Designing a minibinder against a D-alanyl-D-alanine carboxypeptidase-like protein

This site posed a problem of mixed chemistry: acidic and basic side chains lay beside aromatic and aliphatic ones, across helices, loops and strands. A binder had to accommodate the charges while covering nonpolar surface. The target was a D-alanyl-D-alanine carboxypeptidase-like protein from Burkholderiales, possibly a single domain of it.

Target sequence: MLERTPVGLDEIVETFGSLDVPKFKDRYITPFTLPYPLYYDKEIVHRARCHFLIVDNFLKAFDTLQKNGLSKYVQNYGGIYNDRKVRGKEGKTGKVSTHAWGIAIDLEPKKYPLGSSDRFPDEVVSIFNECGFFYGGDFKGRKDPMHFQFAKGY

Starting 64-residue minibinder: QEEEETEENLQGFFFDVILASGERRYFPQELLKSHSDEKAIEKMKARLRRKGIKFLSVSILAKR

Predicted starting complex, target first:
Amino acid sequence: MLERTPVGLDEIVETFGSLDVPKFKDRYITPFTLPYPLYYDKEIVHRARCHFLIVDNFLKAFDTLQKNGLSKYVQNYGGIYNDRKVRGKEGKTGKVSTHAWGIAIDLEPKKYPLGSSDRFPDEVVSIFNECGFFYGGDFKGRKDPMHFQFAKGY
Amino acid sequence: QEEEETEENLQGFFFDVILASGERRYFPQELLKSHSDEKAIEKMKARLRRKGIKFLSVSILAKR
Repeated sequence: MLERTPVGLDEIVETFGSLDVPKFKDRYITPFTLPYPLYYDKEIVHRARCHFLIVDNFLKAFDTLQKNGLSKYVQNYGGIYNDRKVRGKEGKTGKVSTHAWGIAIDLEPKKYPLGSSDRFPDEVVSIFNECGFFYGGDFKGRKDPMHFQFAKGY
Repeated sequence: QEEEETEENLQGFFFDVILASGERRYFPQELLKSHSDEKAIEKMKARLRRKGIKFLSVSILAKR
């Protein structure tokens, strides 16, 4: 498991690599089997993809949820890796998404939409925090209560 | 004569670094696939020294 969460964009790049590294997706984004299945709309999700450095951090979080009877709160998958945006051109009001490095996950997006003040139970948030993830419901600005990311101050 | 650095000859070395402060940091570096672990660590230490970053240890976390 990775034991330190990067703080700010420079540390994200220093930890997980530049998105400009040749073949970033093919080299650094890896599939893993979820300890218990999630759902994307009507489809069962057994495998996800993330940055290879934090596969064990994700596995530990989901395994701990299941073993503590908390998986009932975390059933709907919104995605981890997203490389649709070309970095560098789009930086007007937004920044490069942490999903672009495969270091963030969206969960229960219908229950916890962007900007909502609703939150996952504290026990769920604590498990992800203990695995090195920062909760988007704790962003100082616009809240993103579906979102957990392996990055702080970004 | 050193091997030419090309996309096919390079891989990402991911280093686990303990700074002199005791803080843990992670750094990637693209280095020749042919480098031994010891050579790769030597290269990272040289880079840290050039940047004025004092450290207690450098080890390899992963290669990709």

All structures and effects described here came from computation, not experiment. Each variant was built on, and compared with, the best design so far, called the template.

With Arg24→Lys + Ala62→Pro, predicted binding suffered greatly. Binder Arg24, in the second strand, had formed a salt bridge with target Glu3 and a backbone hydrogen bond to target Arg4, while Ala62, in the third strand, had rested on target Phe52. The variant could not be placed reliably, and either substitution could have been responsible.

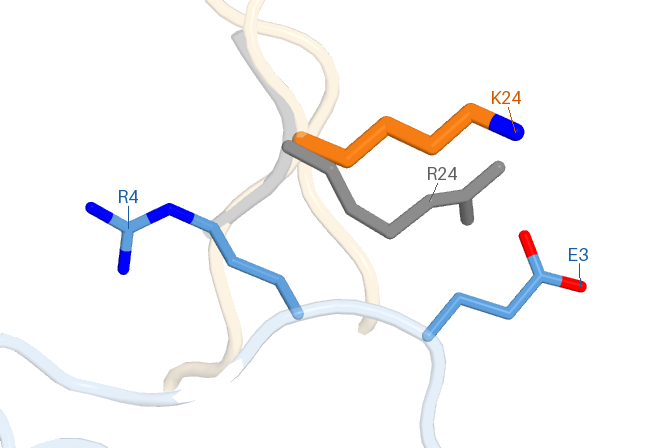
Arg24→Lys overlaid on the template's pose near target Glu3 and Arg4, with the old side chain gray, the new one orange and target residues blue. Throughout, dashed lines are the polar contacts of just the one model drawn; some don't hold up in repeat predictions, and the text doesn't count them.

The predicted effect of Arg25→Lys on binding was negative. Binder Arg25 had lain against target Arg4, despite their like charges, and paired with target Glu11. Lysine gave no dependable pose. Since the charge was preserved, arginine's reach or flat guanidinium group may have mattered.

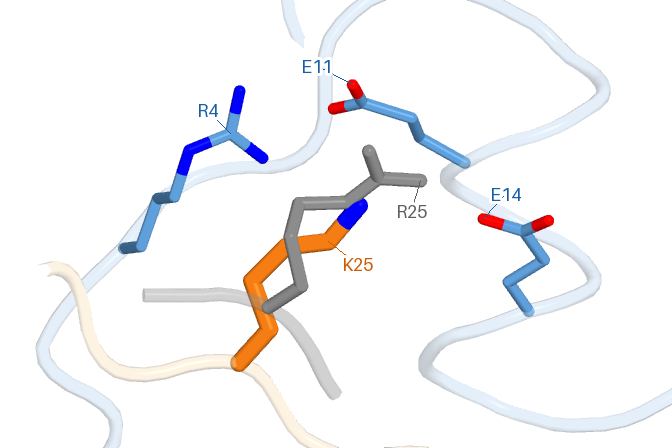
Arg25→Lys with target Arg4, Glu11 and Glu14.

Next came Arg24→Tyr, and predicted affinity worsened sharply. No trustworthy pose emerged, but a neutral ring could not have reproduced the binder's salt bridge to target Glu3.

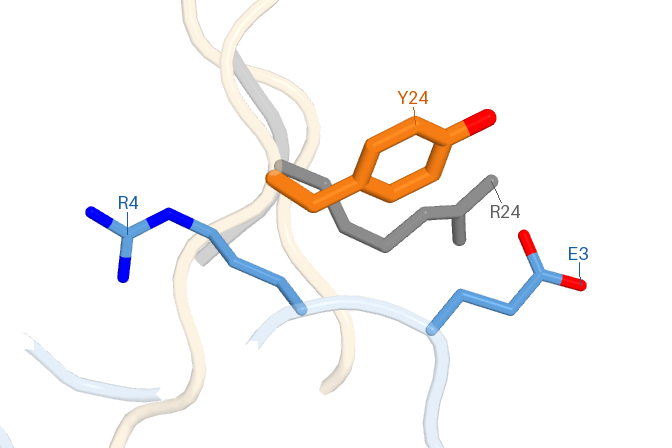
Arg24→Tyr overlaid on the template's pose near target Glu3 and Arg4.

Ala62→Phe greatly weakened modelled binding. The binder's small methyl group had touched target Phe52, and the ring may have been too bulky there, although the pose was too uncertain to show a clash.

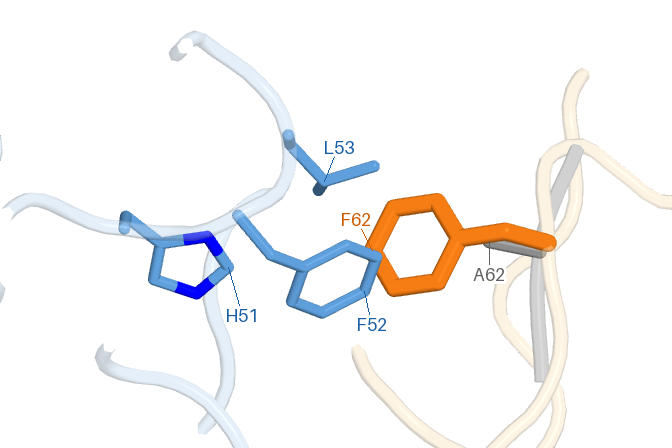
Ala62→Phe overlaid on the template's pose near target His51, Phe52 and Leu53.

With Gln29→Met + His35→Asn, predicted binding improved, and this variant became the template. Neither binder position, one in the second strand and one in a loop, touched the target consistently before or after. The contacts therefore did not explain the gain.

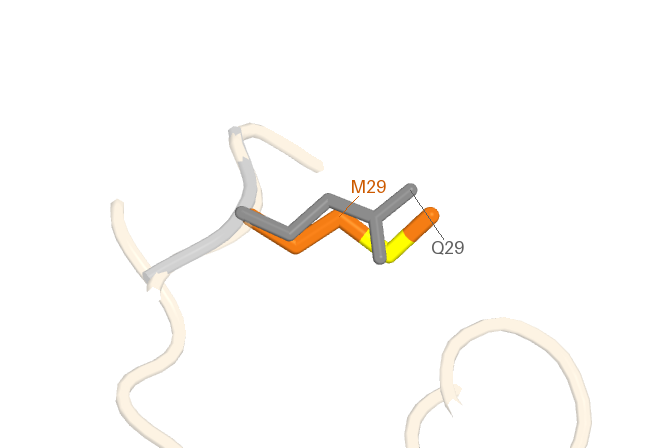
Gln29→Met, with no target residue close enough to be drawn.

The computed effect of Phe14→Tyr + Glu23→Lys on binding was strongly negative. Binder Phe14, in the first strand, had nestled against target Tyr28, Phe52 and Leu53. Binder Glu23 had paired with target Arg4, though near the like charge of target Glu11. Adding a hydroxyl to a nonpolar patch or reversing that charge could each have been costly, and the complex was too uncertain to interpret.

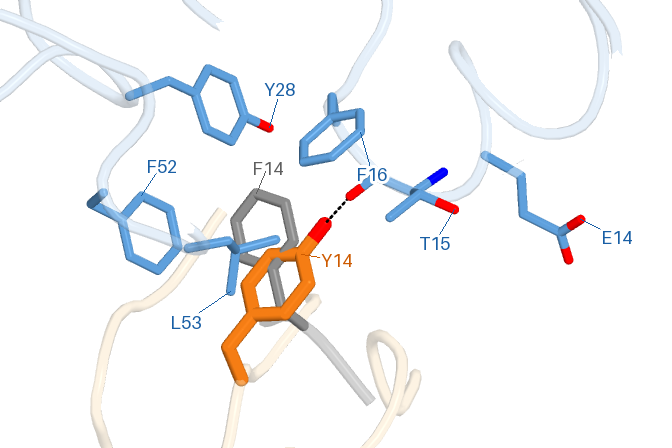
Phe14→Tyr with target Glu14, Thr15, Phe16, Tyr28, Phe52 and Leu53.

Arg24→Tyr was tried on the updated template, and predicted affinity fell steeply. Again the binder lost the charge that paired with target Glu3, and again it had no reliable placement.

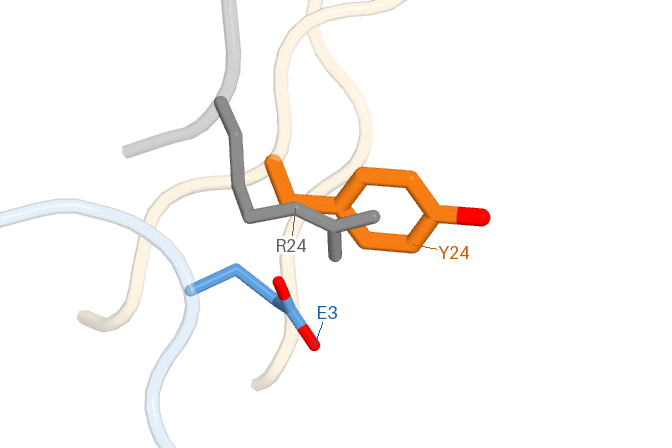
Arg24→Tyr with target Glu3.

Pro28→Met greatly improved predicted binding and was carried forward. In the binder's second strand, proline had simply leaned on target Glu14. Methionine formed a backbone-to-backbone hydrogen bond with that residue and packed against target Gly17 and Tyr28. Proline lacks an amide hydrogen, so the substitution plausibly helped both by supplying a backbone donor and by adding a long, flexible nonpolar side chain.

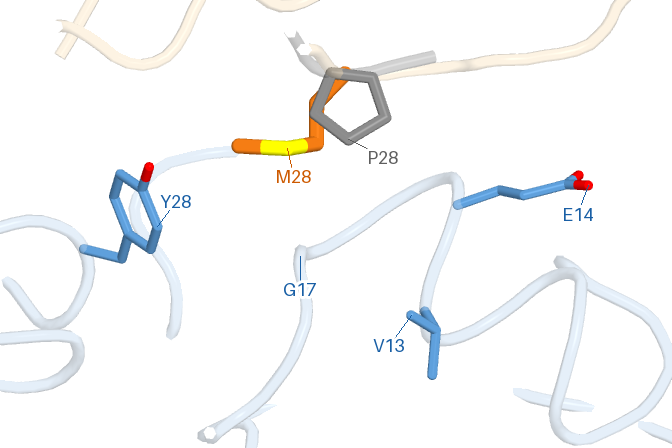
Pro28→Met with target Val13, Glu14, Gly17 and Tyr28.

With Glu30→Leu, modelled binding improved, giving a new template. Binder Glu30 had touched target Val21, formed a salt bridge with target Arg27 and hydrogen-bonded to target Tyr28. Leucine kept only the Val21 contact. Meanwhile, binder Glu7 and Leu10 gained backbone hydrogen bonds to target Arg27, binder Arg64 shifted its backbone bond from target Arg27 to Tyr28, and binder Met28 left target Gly17. Removing the carboxylate may have freed target Arg27 for other partners while giving Val21 a more suitable neighbor.

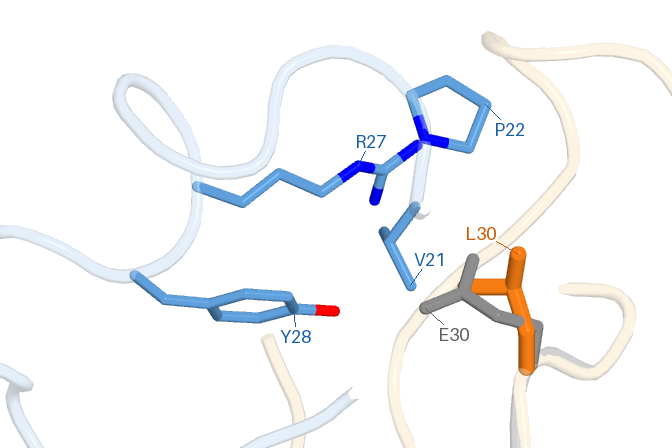
Glu30→Leu with target Val21, Pro22, Arg27 and Tyr28.

The predicted effect of Glu23→Ala + Phe27→Leu on binding was negative. Alanine gave up the binder's salt bridge to target Arg4, while leucine still packed against target Glu14. Binder Arg25 also lost its packing on target Glu11 and its salt bridge to Glu14, which paired with binder Lys51 instead. The missing charge pairs offered a plausible explanation, but neither substitution was tested alone.

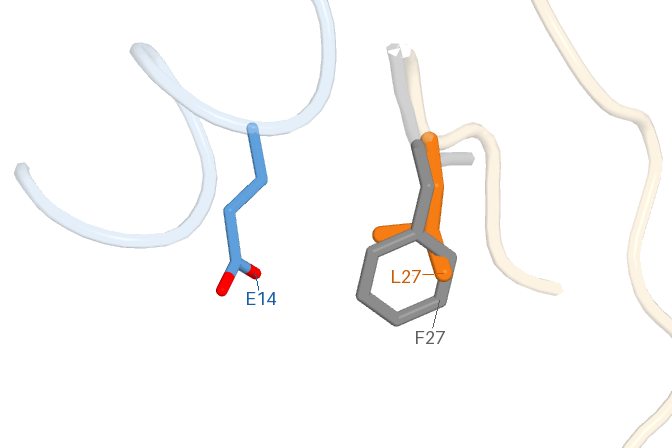
Phe27→Leu with target Glu14.

Arg64→Tyr followed, and computed affinity worsened markedly. The binder's terminal arginine had hydrogen-bonded to the backbone of target Arg27, made a backbone bond to target Tyr28, and packed against Tyr28 and Phe52. Tyrosine touched all three residues but made neither bond, suggesting that packing alone was insufficient here.

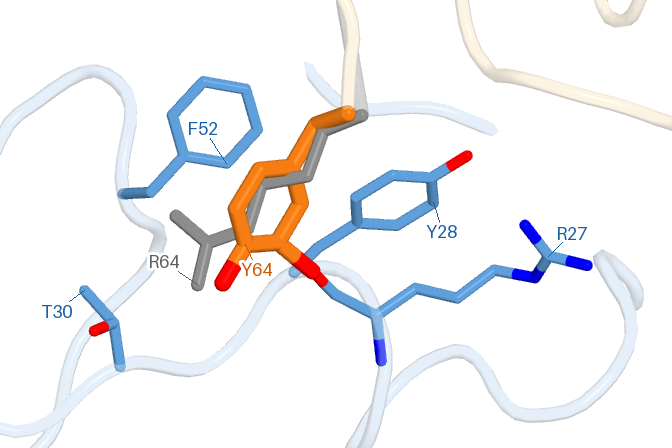
Arg64→Tyr with target Arg27, Tyr28, Thr30 and Phe52.

Gly12→Phe + Arg24→Asn greatly weakened predicted binding and left no credible pose. Binder Gly12, in the first strand, had only grazed target Arg27 and Tyr28, so a ring might have crowded them. Asparagine also removed the charge facing target Glu3. The two effects could not be separated.

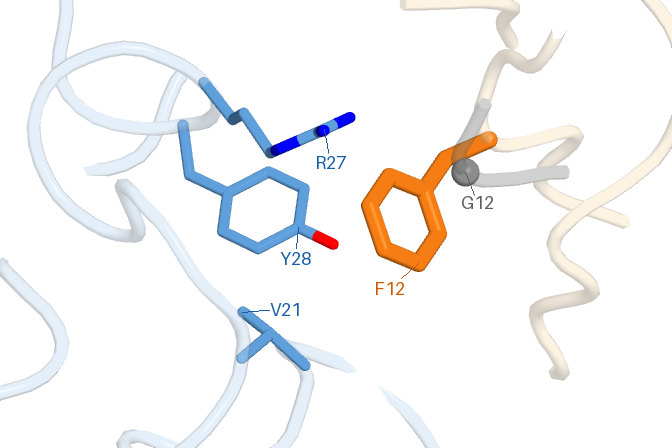
Gly12→Phe with target Val21, Arg27 and Tyr28.

When Arg24→Tyr was tried on the current template, predicted binding suffered. This time the pose could be read: binder Tyr24 kept the backbone hydrogen bond to target Arg4 but lost the salt bridge to target Glu3. That supported the inference that arginine's side chain contributed something the backbone could not supply.

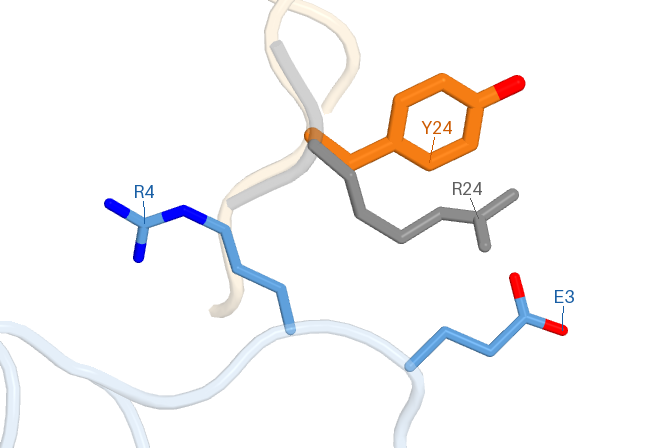
Arg24→Tyr with target Glu3 and Arg4.

The modelled effect of Phe14→Arg on binding was strongly negative. In this template, binder Phe14 had contacted target Phe16, Tyr28, Phe52 and Leu53. Arginine gained a hydrogen bond to the backbone of target Thr15 but lost Phe16 and Leu53, and binder Met28 came away from target Tyr28. One polar bond apparently could not repay placing a charge in this hydrophobic cluster.

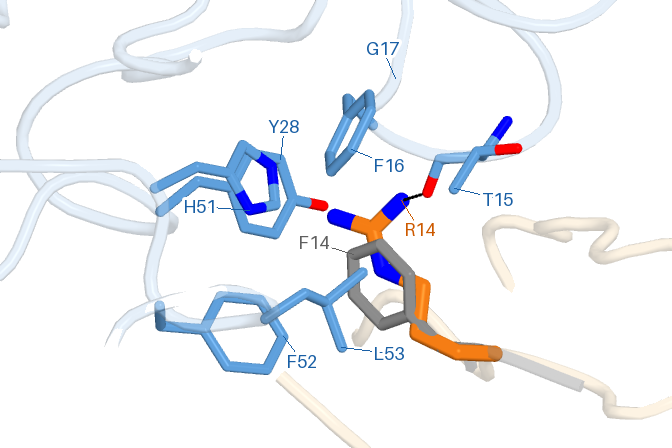
Phe14→Arg with target Thr15, Phe16, Gly17, Tyr28, His51, Phe52 and Leu53.

Next was Phe14→Ala + Leu30→Val, and predicted affinity worsened. Of the ring's partners, alanine reached only target Leu53, although binder Met28 now touched target Gly17 and Phe52. Valine kept target Val21 and added Arg27, but the backbone bonds from binder Glu7 and Leu10 to that arginine disappeared. Either the underfilled cluster or the lost bonds could have explained the decline.

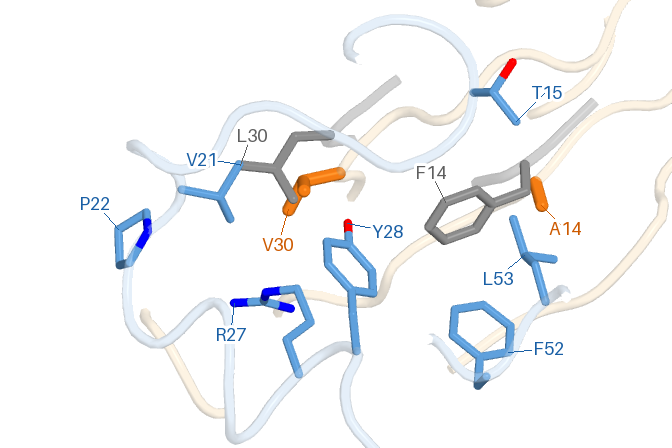
Phe14→Ala + Leu30→Val with target Thr15, Val21, Pro22, Arg27, Tyr28, Phe52 and Leu53.

Tyr26→Val + Arg64→His greatly weakened computed binding. Binder Tyr26, in the second strand, had packed against target Leu2, Arg4 and Thr15 and hydrogen-bonded to the backbone of Glu3 and Arg4. Valine gained packing on target Leu53 and a backbone bond to Thr15, but lost Glu3 and Arg4. Binder Arg24 lost its bond to Arg4, and binder Leu61 left Leu53. Histidine retained packing and backbone bonds around target Arg27, Tyr28 and Phe52. The contacts pointed toward the loss of tyrosine, without isolating it.

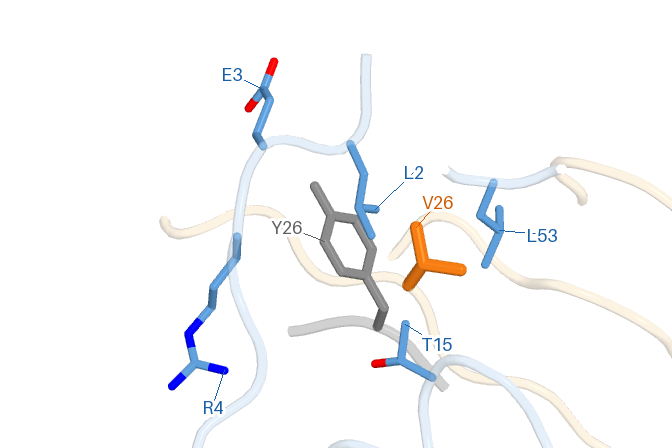
Tyr26→Val with target Leu2, Glu3, Arg4, Thr15 and Leu53.

With Leu10→Gln, predicted binding was essentially unaffected, and the template was kept. Both residues, in the binder's first strand, made the same backbone hydrogen bond to target Arg27, which probably explained why the side chain mattered little.

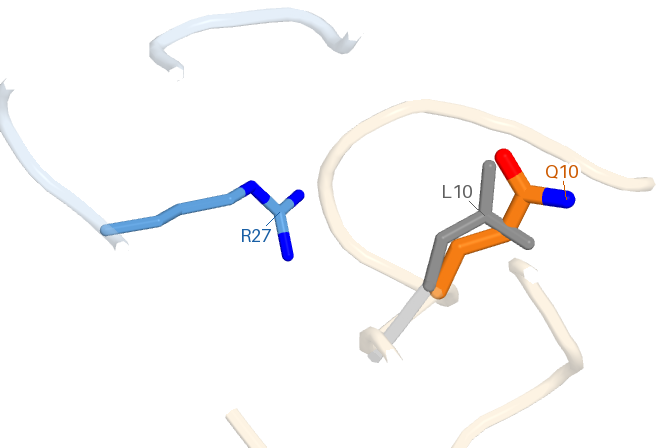
Leu10→Gln with target Arg27.

The best design overall carried Pro28→Met + Gln29→Met + Glu30→Leu + His35→Asn. Its interface was confidently modelled, and its predicted binding was far better than that of the starting design.

Final sequence: QEEEETEENLQGFFFDVILASGERRYFMMLLLKSNSDEKAIEKMKARLRRKGIKFLSVSILAKR

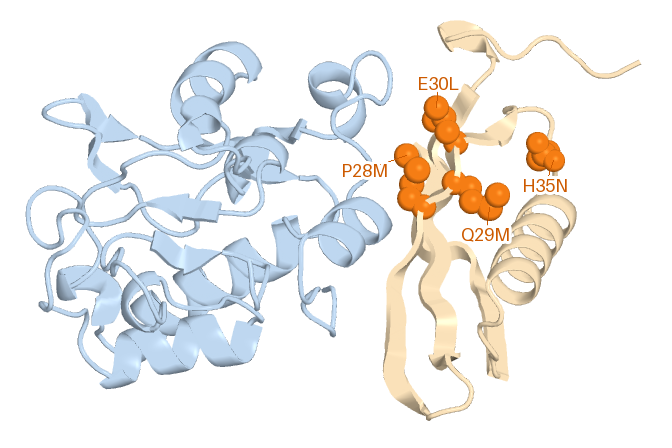
The final complex, with the target pale blue, the binder pale orange and the side chains that differ from the start as orange spheres.

For this target, the predictions favored nonpolar packing combined with backbone hydrogen bonds and specific charge pairs. On the binder, they favored phenylalanine at 14 against target Phe16, Tyr28, Phe52 and Leu53, methionine at 28 with its backbone bonded to target Glu14, and leucine at 30 beside target Val21. They also favored arginines at binder 24, 25 and 64, facing target Glu3, the Glu11 and Glu14 pair, and the Arg27 backbone, respectively, and a small residue at 62 against target Phe52. Binder Glu23, Tyr26, Phe27 and Gly12 seemed worth keeping, though they were changed only in pairs. Position 10 tolerated a polar side chain.

The predictions argued against a charge at binder 14, proline at 28, glutamate at 30, lysine at 25, and aromatic replacements at 24, 62 or 64.